# Substitutions at a Minibinder Interface on a Cellobiose Dehydrogenase Cytochrome Domain

## The two proteins and the site

The target is a cellobiose dehydrogenase cytochrome domain-containing protein from Agaricineae, and the binder is an 85-residue minibinder.

Target sequence: MRWAATCLIIFTLFAELCLSQTTQIGYLAHNFTLSALNATLPNTNATGAPLVLGQNGASGGITFYVTSTYASFPYNDYPALGLVDKGLRAYGSTGRWITNATAVTSGGTLGWVTTTLYAHAAPEIYSVVRLPAYEYPLLAANGFHNLWSLCPFSGNRPQTNIVFNVTANIPPPPYLGFDPSLCYDVVVTVIPVEGHNEW

Starting binder sequence: GKEFQFGVDFDKLLKDPNADPEDTAFQQKVFLIQLKATGFSNEVLQDVFDQLEKQFMEQFKGRPELAKKDIKELKEVLKKLMAMQ

This is the structural model for those sequences.
């Protein structure tokens, strides 16, 4: 009698442990792009809306980028991305220009930085995970694949950008370029670049 | 109030003699905050600030008292950022 209850408890605990383990992969060759799938509504395909490095700002020998939908920023100067030692990198069209993804904060964009004047190490916080519900691997920051949103930004060039962990605790308005109520949850899919055999 | 304006090219803004000094200083403040959040050292923050101050004072040399007020506020922001752990 207690044997059947014990076996069921062990089986459910083991199944929960197996389901809770998510393999994080910190290395992929530099032959992928990113796309955004709506996490709550139907999508028209398995990849989602294409993402590109979008304009943010530059001064003092330092350039910042965000991660924008191609629909809102129709330029792709960084057509190939890579993941090396949990550092997410973008490569320019010649392959020589390397731009590192920055660390994420709650309410902050998935951002990038490049500089020729100052040392800056790539934050080692990015990984990909495979989940059964998705055809492609999903990008994770700090181990979280499920904290991404797309948020419309305002200003001179309105872009729709990837933002991490949109919560009630994000910074006050002077630092906020978007209305959190207009954001929607996404997963960020990792898509191989066709014509490259490295991935 | 003043808001972070997405898509501003700071090098272009700092060359526009018709820009509002208060708006320009605010965008410089936001840029310094972004440098700190990205993990650049206090040495880099100071070096970038020194470049921004020079450019700001040259850009608004015809309005020195407004420029001095805005730079004073920017210096206070820099001091706070450099004190953060």
């Amino acid at each position: 009698m207690r044997w059947a209850a014990t076996c069921l408890i062990i089986f459910t605990l083991f199944a929960e442990l197996c389901l809770s383990q998510t393999t994080q992969i910190g290395y992929l060759a530099h032959n992928f792009t990113l796309s955004a799938l709506n996490a709550t509504l139907p999508n028209t395909n398995a990849t989602g809306a294409p993402l590109v490095l979008g304009q943010n700002g530059a001064s003092g020998g330092i350039t910042f980028y965000v991660t924008s939908t191609y629909a809102s920023f129709p330029y792709n100067d960084y057509p190939a991305l890579g993941l090396v030692d949990k550092g997410l990198r973008a490569y320019g069209s010649t392959g020589r220009w390397i731009t590192n993804a920055t660390a994420v904060t709650s309410g902050g964009t998935l951002g990038w930085v490049t500089t020729t004047l100052y040392a800056h190490a790539a934050p080692e916080i990015y990984s990909v995970v495979r989940l059964p519900a998705y055809e492609y691997p999903l990008l994770a920051a700090n181990g979280f694949h499920n904290l991404w949103s797309l948020c419309p930004f305002s200003g001179n060039r309105p872009q729709t950008n990837i933002v991490f962990n949109v919560t009630a605790n994000i910074p006050p308005p002077p630092y906020l370029g978007f209305d959190p109520s207009l954001c929607y949850d996404v997963v960020v899919t990792v898509i191989p670049v066709e014509g490259h055999n490295e991935w | 109030g003043k808001e972070f304006q997405f898509g501003v090219d700071f090098d272009k803004l700092l060359k526009d003699p018709n820009a509002d000094p208060e708006d320009t200083a605010f965008q410089q403040k936001v840029f310094l905050i972004q440098l700190k959040a990205t993990g650049f050292s206090n040495e880099v923050l100071q070096d970038v600030f020194d470049q921004l101050e020079k450019q700001f004072m040259e850009q608004f040399k015809g309005r020195p008292e407004l420029a001095k007020k805005d730079i004073k506020e920017l210096k206070e922001v820099l001091k706070k950022l450099m004190a953060m752990q």

The target surface is largely greasy. Ile62, Phe64 and Val113 lie on its strands, beside the smaller Ala58 and Ser59. Loops supply Phe153, Pro174 and Tyr175 on one side and Tyr118 and His120 on another. The binder covers this surface with an N-terminal loop (Phe4, Phe6), its second helix (Phe26 to Thr38), the loop residue Phe40, and a third helix whose Val44, Asp47, Val48 and Gln51 all meet target Tyr118.

Computation, not experiment, supplies every structure below and every verdict on whether a substitution raises, lowers or preserves binding. Whether any of these designs binds in reality is unknown. Each candidate is compared with the working design, the best predicted so far.

## Val30Phe, Gln34Met and Gln51Arg

Relative to the working design, the candidate carrying Val30Phe, Gln34Met and Gln51Arg is predicted to bind far worse, and it is set aside. In the working design, Val30 has no steady target contact, Gln34 packs against target Phe64, and Gln51 hydrogen-bonds to target Tyr118. The candidate yields no reliable predicted arrangement, so its new contacts cannot be read. Arginine's added length and positive charge may suit the place beside Tyr118 poorly, but the three changes are not separated.

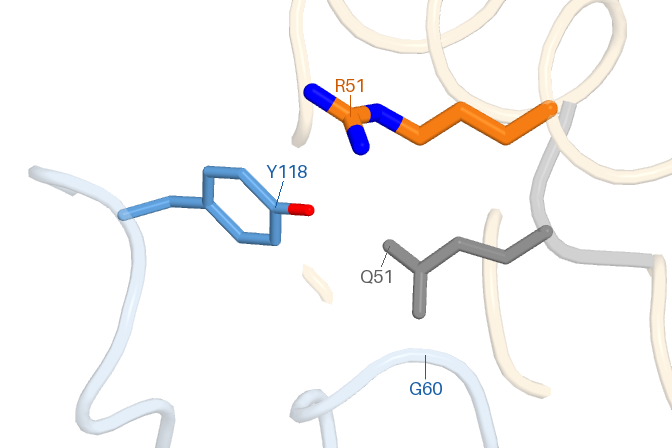
Gln51Arg laid onto the earlier design's pose, with target Gly60 and Tyr118 in blue, the old side chain in gray and the new one in orange. Throughout, dashed lines are the polar contacts of just the one model drawn; some don't hold up in repeat predictions, and the text doesn't count them.

## Gln28Tyr, Gln34Met and Leu35Met

Under Gln28Tyr, Gln34Met and Leu35Met, the interface with the target is predicted to become stronger, and all three substitutions enter the working design. They lie on helix 2. Met34 keeps the packing on target Phe64 and adds Asn56, while Met35 retains Leu35's contacts with Ile62 and Phe64. Tyr28, like Gln28, has no steady contact here. Elsewhere, binder Glu3 gains a hydrogen bond to Ser154 and packing on Gly177, and Phe31 reaches Ile62. Methionine's nonpolar side chain plausibly suits Phe64 better than glutamine's polar one, though the gain belongs to the set.

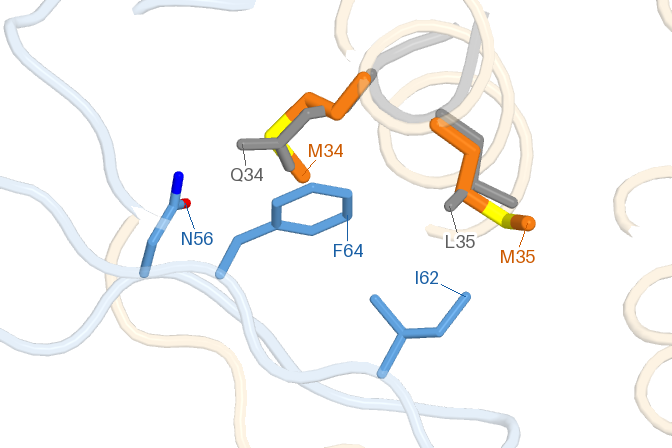
Leu35Met and Gln34Met, with target Asn56, Ile62 and Phe64.

## Met34Arg, Phe40Leu and Val48Phe

With Met34Arg, Phe40Leu and Val48Phe, the binder likely ranks far below the working design, which stays unchanged. Arg34 still packs on target Asn56 and Phe64 and adds hydrogen bonds to Asn56, including its backbone. Phe40, in the loop after helix 2, had packed on Ile62, Phe64, Val113, Thr115, Tyr118 and His120; Leu40 makes only slight contact with Ile62 and His120. On helix 3, Phe48 exchanges Tyr118 for Ser59. Leucine's smaller, non-aromatic side chain probably fills the Phe40 site less well, but the combined loss cannot be assigned to it alone.

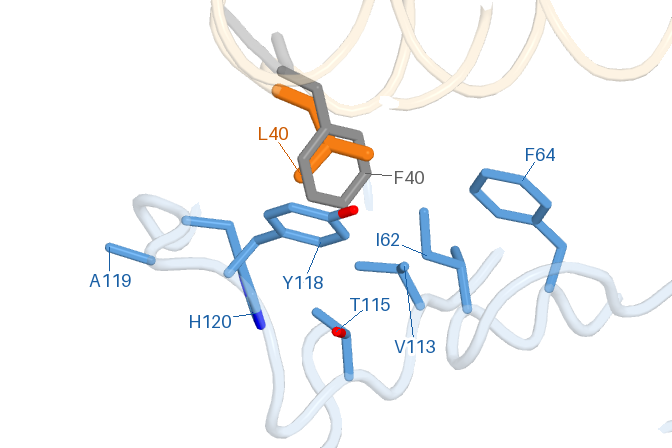
Phe40Leu, with target residues including Ile62, Phe64, Val113, Tyr118 and His120.

## Gly7Asn

Relative to the working design, Gly7Asn is predicted to bind worse and is not adopted. Gly7 sits in the N-terminal loop, where its backbone hydrogen-bonds with the backbone of target Asn56. Asn7 loses that bond and only grazes Gln55, Asn56, Arg157 and Gln159. Glu3 also loses its packing on Gly177, although Asp47 and Gln51 gain contacts with Tyr118. A likely reason is that glycine, having no side chain, allows a close backbone approach that asparagine hinders.

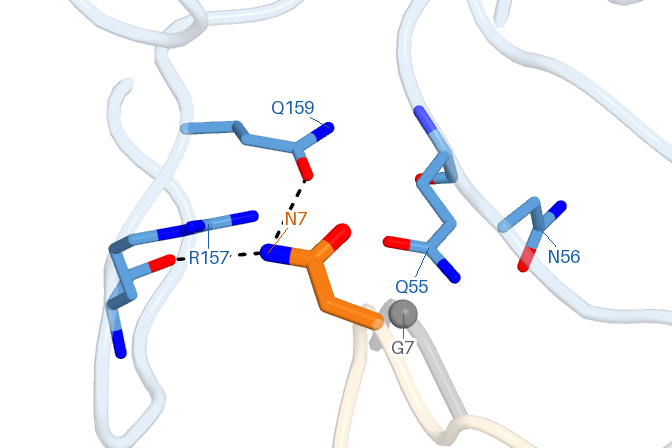
Gly7Asn, with target Gln55, Asn56, Arg157 and Gln159.

## Phe6Tyr, Thr38Val and Phe40Ser

Under Phe6Tyr, Thr38Val and Phe40Ser, the interface with the target is predicted to become much weaker, and none of the three is kept. Phe6 had packed on target Asn56, Val66 and Phe153. Thr38, near the end of helix 2, had met Phe64, Thr102 and Val113, and Phe40 had covered its broad patch from Ile62 to His120. No dependable arrangement is predicted for the candidate. Serine is small and polar, so Phe40Ser probably gives up much greasy contact, but the shares of the three changes remain unknown.

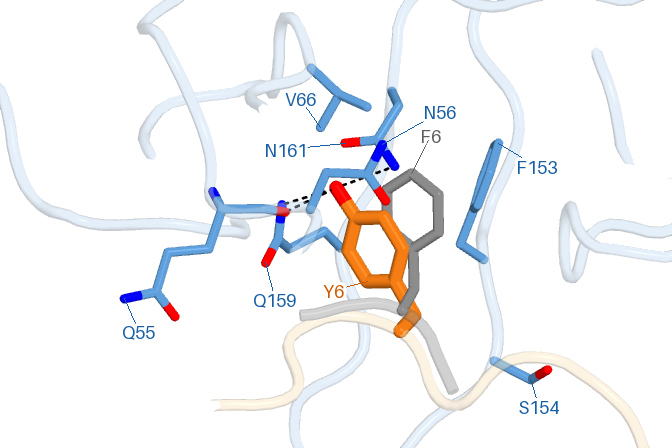
Phe6Tyr, with target residues including Asn56, Val66 and Phe153.

## Phe31Tyr

With Phe31Tyr, the binder likely ranks far below the working design, so Phe31 remains. This helix 2 residue packs on target Ala58, Ser59, Ile62 and Phe64. Tyr31 keeps all of these except Ile62, and its side chain hydrogen-bonds to the backbone of Ser59 and Ile62. Gln51 also gains a hydrogen bond to Tyr118, while Glu3 loses its contacts with Ser154 and Gly177. The new hydrogen bonds evidently do not rescue the prediction; one plausible cost is placing a polar hydroxyl in a mainly greasy setting.

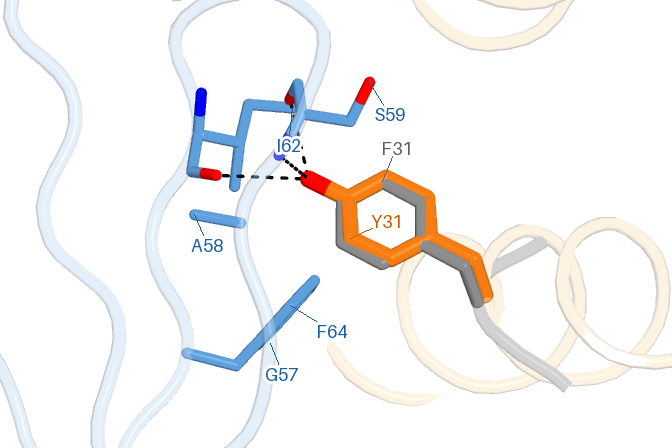
Phe31Tyr, with target Gly57, Ala58, Ser59, Ile62 and Phe64.

## Thr38His

Relative to the working design, Thr38His is predicted to bind worse, and threonine is retained. Thr38 packs on target Phe64, Thr102 and Val113. His38 keeps the first two, loses Val113, and forms a hydrogen bond from its own backbone to His120. Asp47 and Gln51 gain contacts with Tyr118, but Glu3 loses both of its contacts and Phe40 no longer packs on Thr115. Histidine is bulkier than threonine, which may disturb the fit around this position.

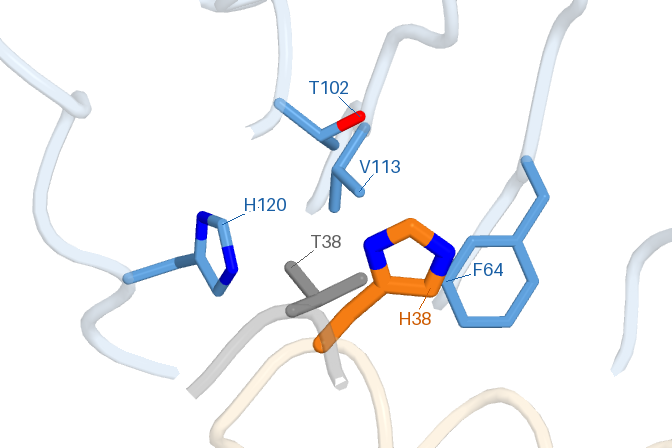
Thr38His, with target Phe64, Thr102, Val113 and His120.

## Glu3Asp, Phe31Trp and Phe40Ala

Under Glu3Asp, Phe31Trp and Phe40Ala, the interface with the target is predicted to become weaker, and the working design stands. Trp31 preserves Phe31's contacts and adds Gly57. Asp3, however, has no steady contact where Glu3 had met Ser154 and Gly177, and Ala40 packs only on Tyr118. The binder also shifts on the target: Thr38 gains hydrogen bonds to Tyr118 and Ala121, while Met35 loses Phe64 and Val48 loses Tyr118. Alanine's small side chain probably leaves much of the Phe40 patch uncovered, though the result belongs to all three changes.

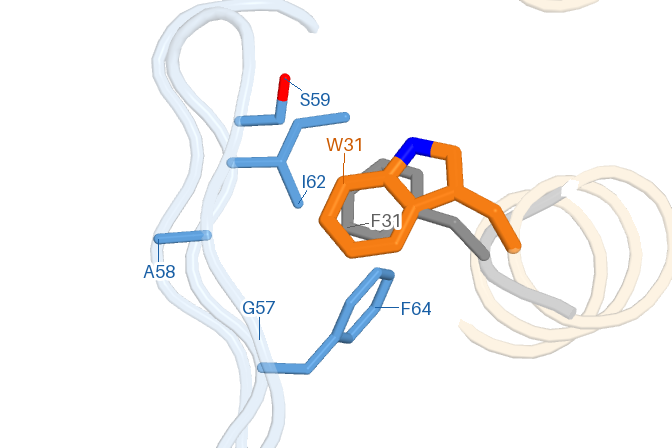
Phe31Trp, with target Gly57, Ala58, Ser59, Ile62 and Phe64.

## Val30Phe

With Val30Phe as the only change, the binder likely ranks above the working design, and Phe30 is carried forward. In this context Val30 packs on target Tyr175; Phe30 packs on both Tyr175 and Pro174. Phe4 gains Gly177, the Gly7 backbone now hydrogen-bonds to Gln55 instead of the Asn56 backbone, and Asp11 hydrogen-bonds to the backbone of Gly60. Glu3 loses its contacts with Ser154 and Gly177. The larger aromatic ring plausibly covers the Pro174 and Tyr175 surface better. The same substitution appeared in the first candidate, so its effect seems to depend on its companions or the surrounding sequence.

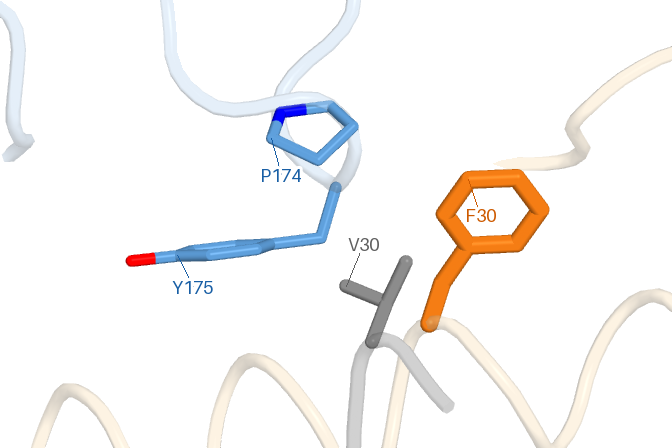
Val30Phe, with target Pro174 and Tyr175.

## Asp9Glu, Phe40His and Asp47Ala

Relative to the working design, the candidate with Asp9Glu, Phe40His and Asp47Ala is predicted to bind far worse, and all three are dropped. Asp9 had made only slight contact with target Ala58. Phe40 had packed on Ile62, Phe64, Val113 and His120, and Asp47 had both packed on and hydrogen-bonded to Tyr118. The candidate gives no trustworthy arrangement to compare. Alanine cannot replace Asp47's side-chain hydrogen bond, and histidine is more polar than phenylalanine; either may contribute, but neither is isolated.

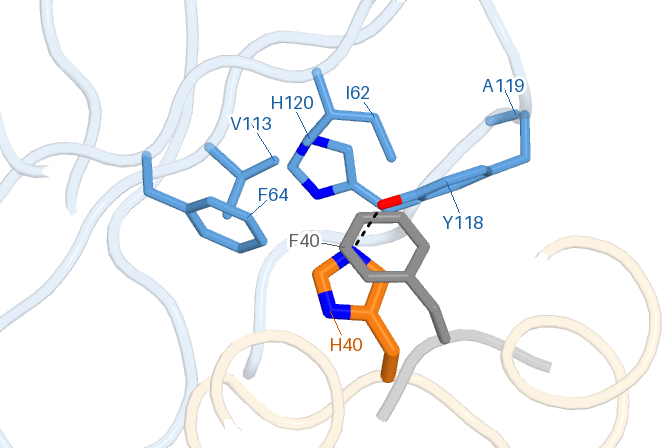
Phe40His, with target residues including Ile62, Phe64, Val113, Tyr118 and His120.

## Gln5Met

Under Gln5Met, the interface with the target is predicted to become much weaker, so Gln5 stays. This loop residue only grazes target Asn156, and Met5 only grazes Asn56 and Tyr175. The direct contacts therefore do not explain so large a drop. Wider changes accompany it: hydrogen bonds from Gly7 to Gln55, Asp11 to Gly60 and Tyr28 to Ser59 disappear, while Phe31 gains Ile62 and Thr38 gains Val113. The lost polar contacts may matter, but this remains tentative.

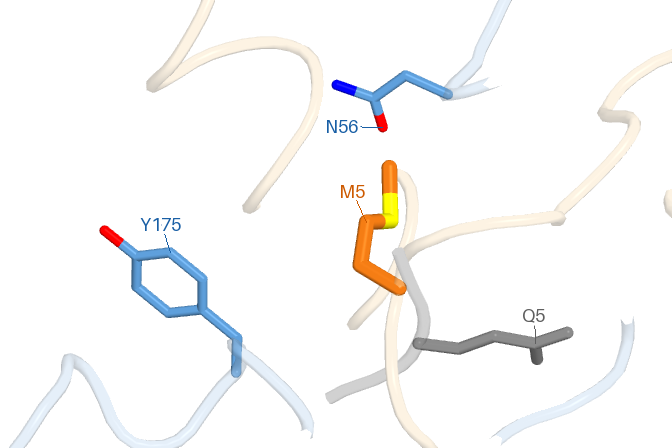
Gln5Met, with the old binder laid onto the new pose and target Asn56 and Tyr175 shown.

## Ile33Leu

With Ile33Leu, the binder likely ranks alongside the working design, which keeps isoleucine. Ile33, on helix 2, packs on target Pro174 and Tyr175; Leu33 retains Tyr175 but not Pro174. The hydrogen bond from Thr38's backbone to His120 is also lost. Isoleucine and leucine are equally sized, nonpolar isomers, which probably explains why the exchange is tolerated.

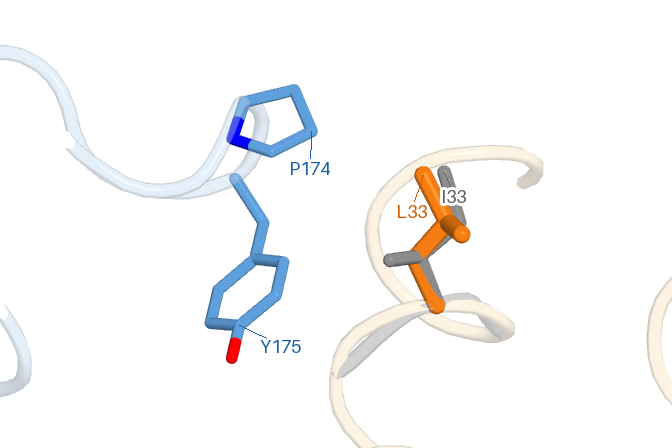
Ile33Leu, with target Pro174 and Tyr175.

## Gln51Phe

Relative to the working design, Gln51Phe is predicted to bind far worse and is rejected. Gln51, on helix 3, hydrogen-bonds to target Tyr118. Phe51 cannot make that side-chain bond and instead packs on Ile62 and Leu117, with the binder in a different arrangement. A large greasy side chain here probably favors other greasy neighbors at the expense of the original fit.

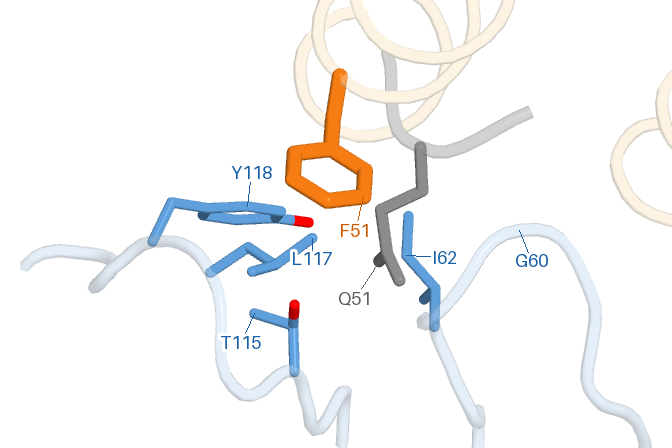
Gln51Phe, with the old binder laid onto the new pose and target residues including Ile62, Leu117 and Tyr118 shown.

## Phe40Pro

Under Phe40Pro, the interface with the target is predicted to become much weaker, and Phe40 is retained. Phe40 packs on target Ile62, Phe64, Val113 and His120, whereas Pro40 packs only on Tyr118. Phe6, Phe31 and Met35 each gain a contact, but Phe4 loses Gly177, and the hydrogen bonds from Gly7 to Gln55 and Tyr28 to Ser59 vanish. Proline is smaller and lacks an aromatic ring, so it probably cannot cover the same patch. Here the substitution stands alone, so the loss can be tied to this position.

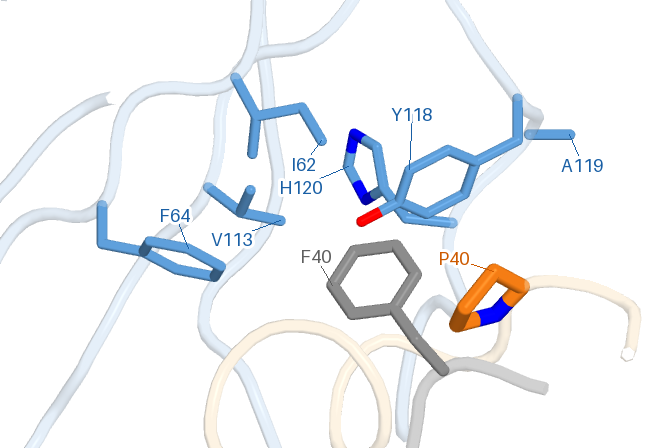
Phe40Pro, with target residues including Ile62, Phe64, Val113, Tyr118 and His120.

## Phe30Val, Met34Gln and Lys54Glu

With Phe30Val, Met34Gln and Lys54Glu, the binder likely ranks far below the working design, and none is adopted. Val30 keeps target Tyr175 but loses Pro174. Gln34 still packs on Phe64 and Tyr175, exchanging its packing on Asn56 for a hydrogen bond. Residue 54 has no steady target contact before or after. Phe4 loses Gly177 and Phe10 loses its backbone pairing with Ala58. Reduced nonpolar coverage at positions 30 and 34 is a plausible cause, although their shares, and that of the charge reversal at 54, are unresolved.

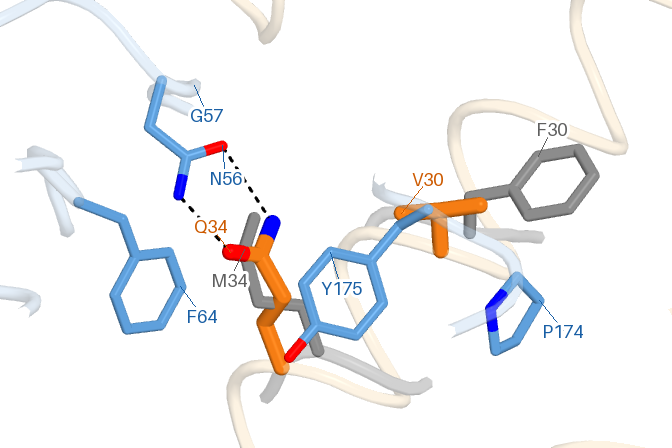
Met34Gln and Phe30Val, with target residues including Asn56, Phe64, Pro174 and Tyr175.

## The final design

The best predicted design carries Gln28Tyr, Val30Phe, Gln34Met and Leu35Met, and is predicted to bind far better than the starting design.

Final binder sequence: GKEFQFGVDFDKLLKDPNADPEDTAFQYKFFLIMMKATGFSNEVLQDVFDQLEKQFMEQFKGRPELAKKDIKELKEVLKKLMAMQ

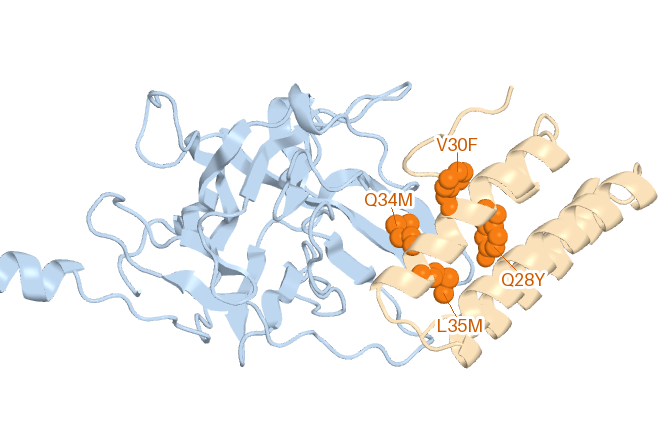
The whole final complex, with the target in pale blue, the binder in pale orange, and the side chains that differ from the start as orange spheres.

## What this target wants from a binder

The predictions favor a broad nonpolar face on helix 2. Position 30 favors phenylalanine against target Pro174 and Tyr175, as a single substitution shows. Position 33 accepts isoleucine or leucine. Methionine at 34 and 35 accompanies a predicted gain, and arginine or glutamine at 34 appears only in losing combinations, so the preference there is likely but not isolated. Position 31 favors phenylalanine over tyrosine; tryptophan remains unresolved.

Phe40 is the clearest anchor beyond the helix. Proline alone is predicted to be costly there, and leucine, serine, alanine and histidine all occur in losing groups. A large aromatic, nonpolar side chain is the safest choice.

The edges call for more specific chemistry. Gln51 suits target Tyr118 better than phenylalanine does, and arginine there remains suspect. Asp47 also hydrogen-bonds to Tyr118, though its own importance is untested in isolation. Threonine at 38 is favored over histidine, glycine at 7 over asparagine, and glutamine at 5 over methionine, even though Gln5 makes little direct contact.

What to avoid, then, is shrinking Phe40, adding a hydroxyl to Phe31, or crowding Gly7. Nor should contacts simply be counted: Phe31Tyr gains hydrogen bonds yet is predicted to bind far worse, while Val30Phe loses Glu3's contacts and is still predicted to bind better.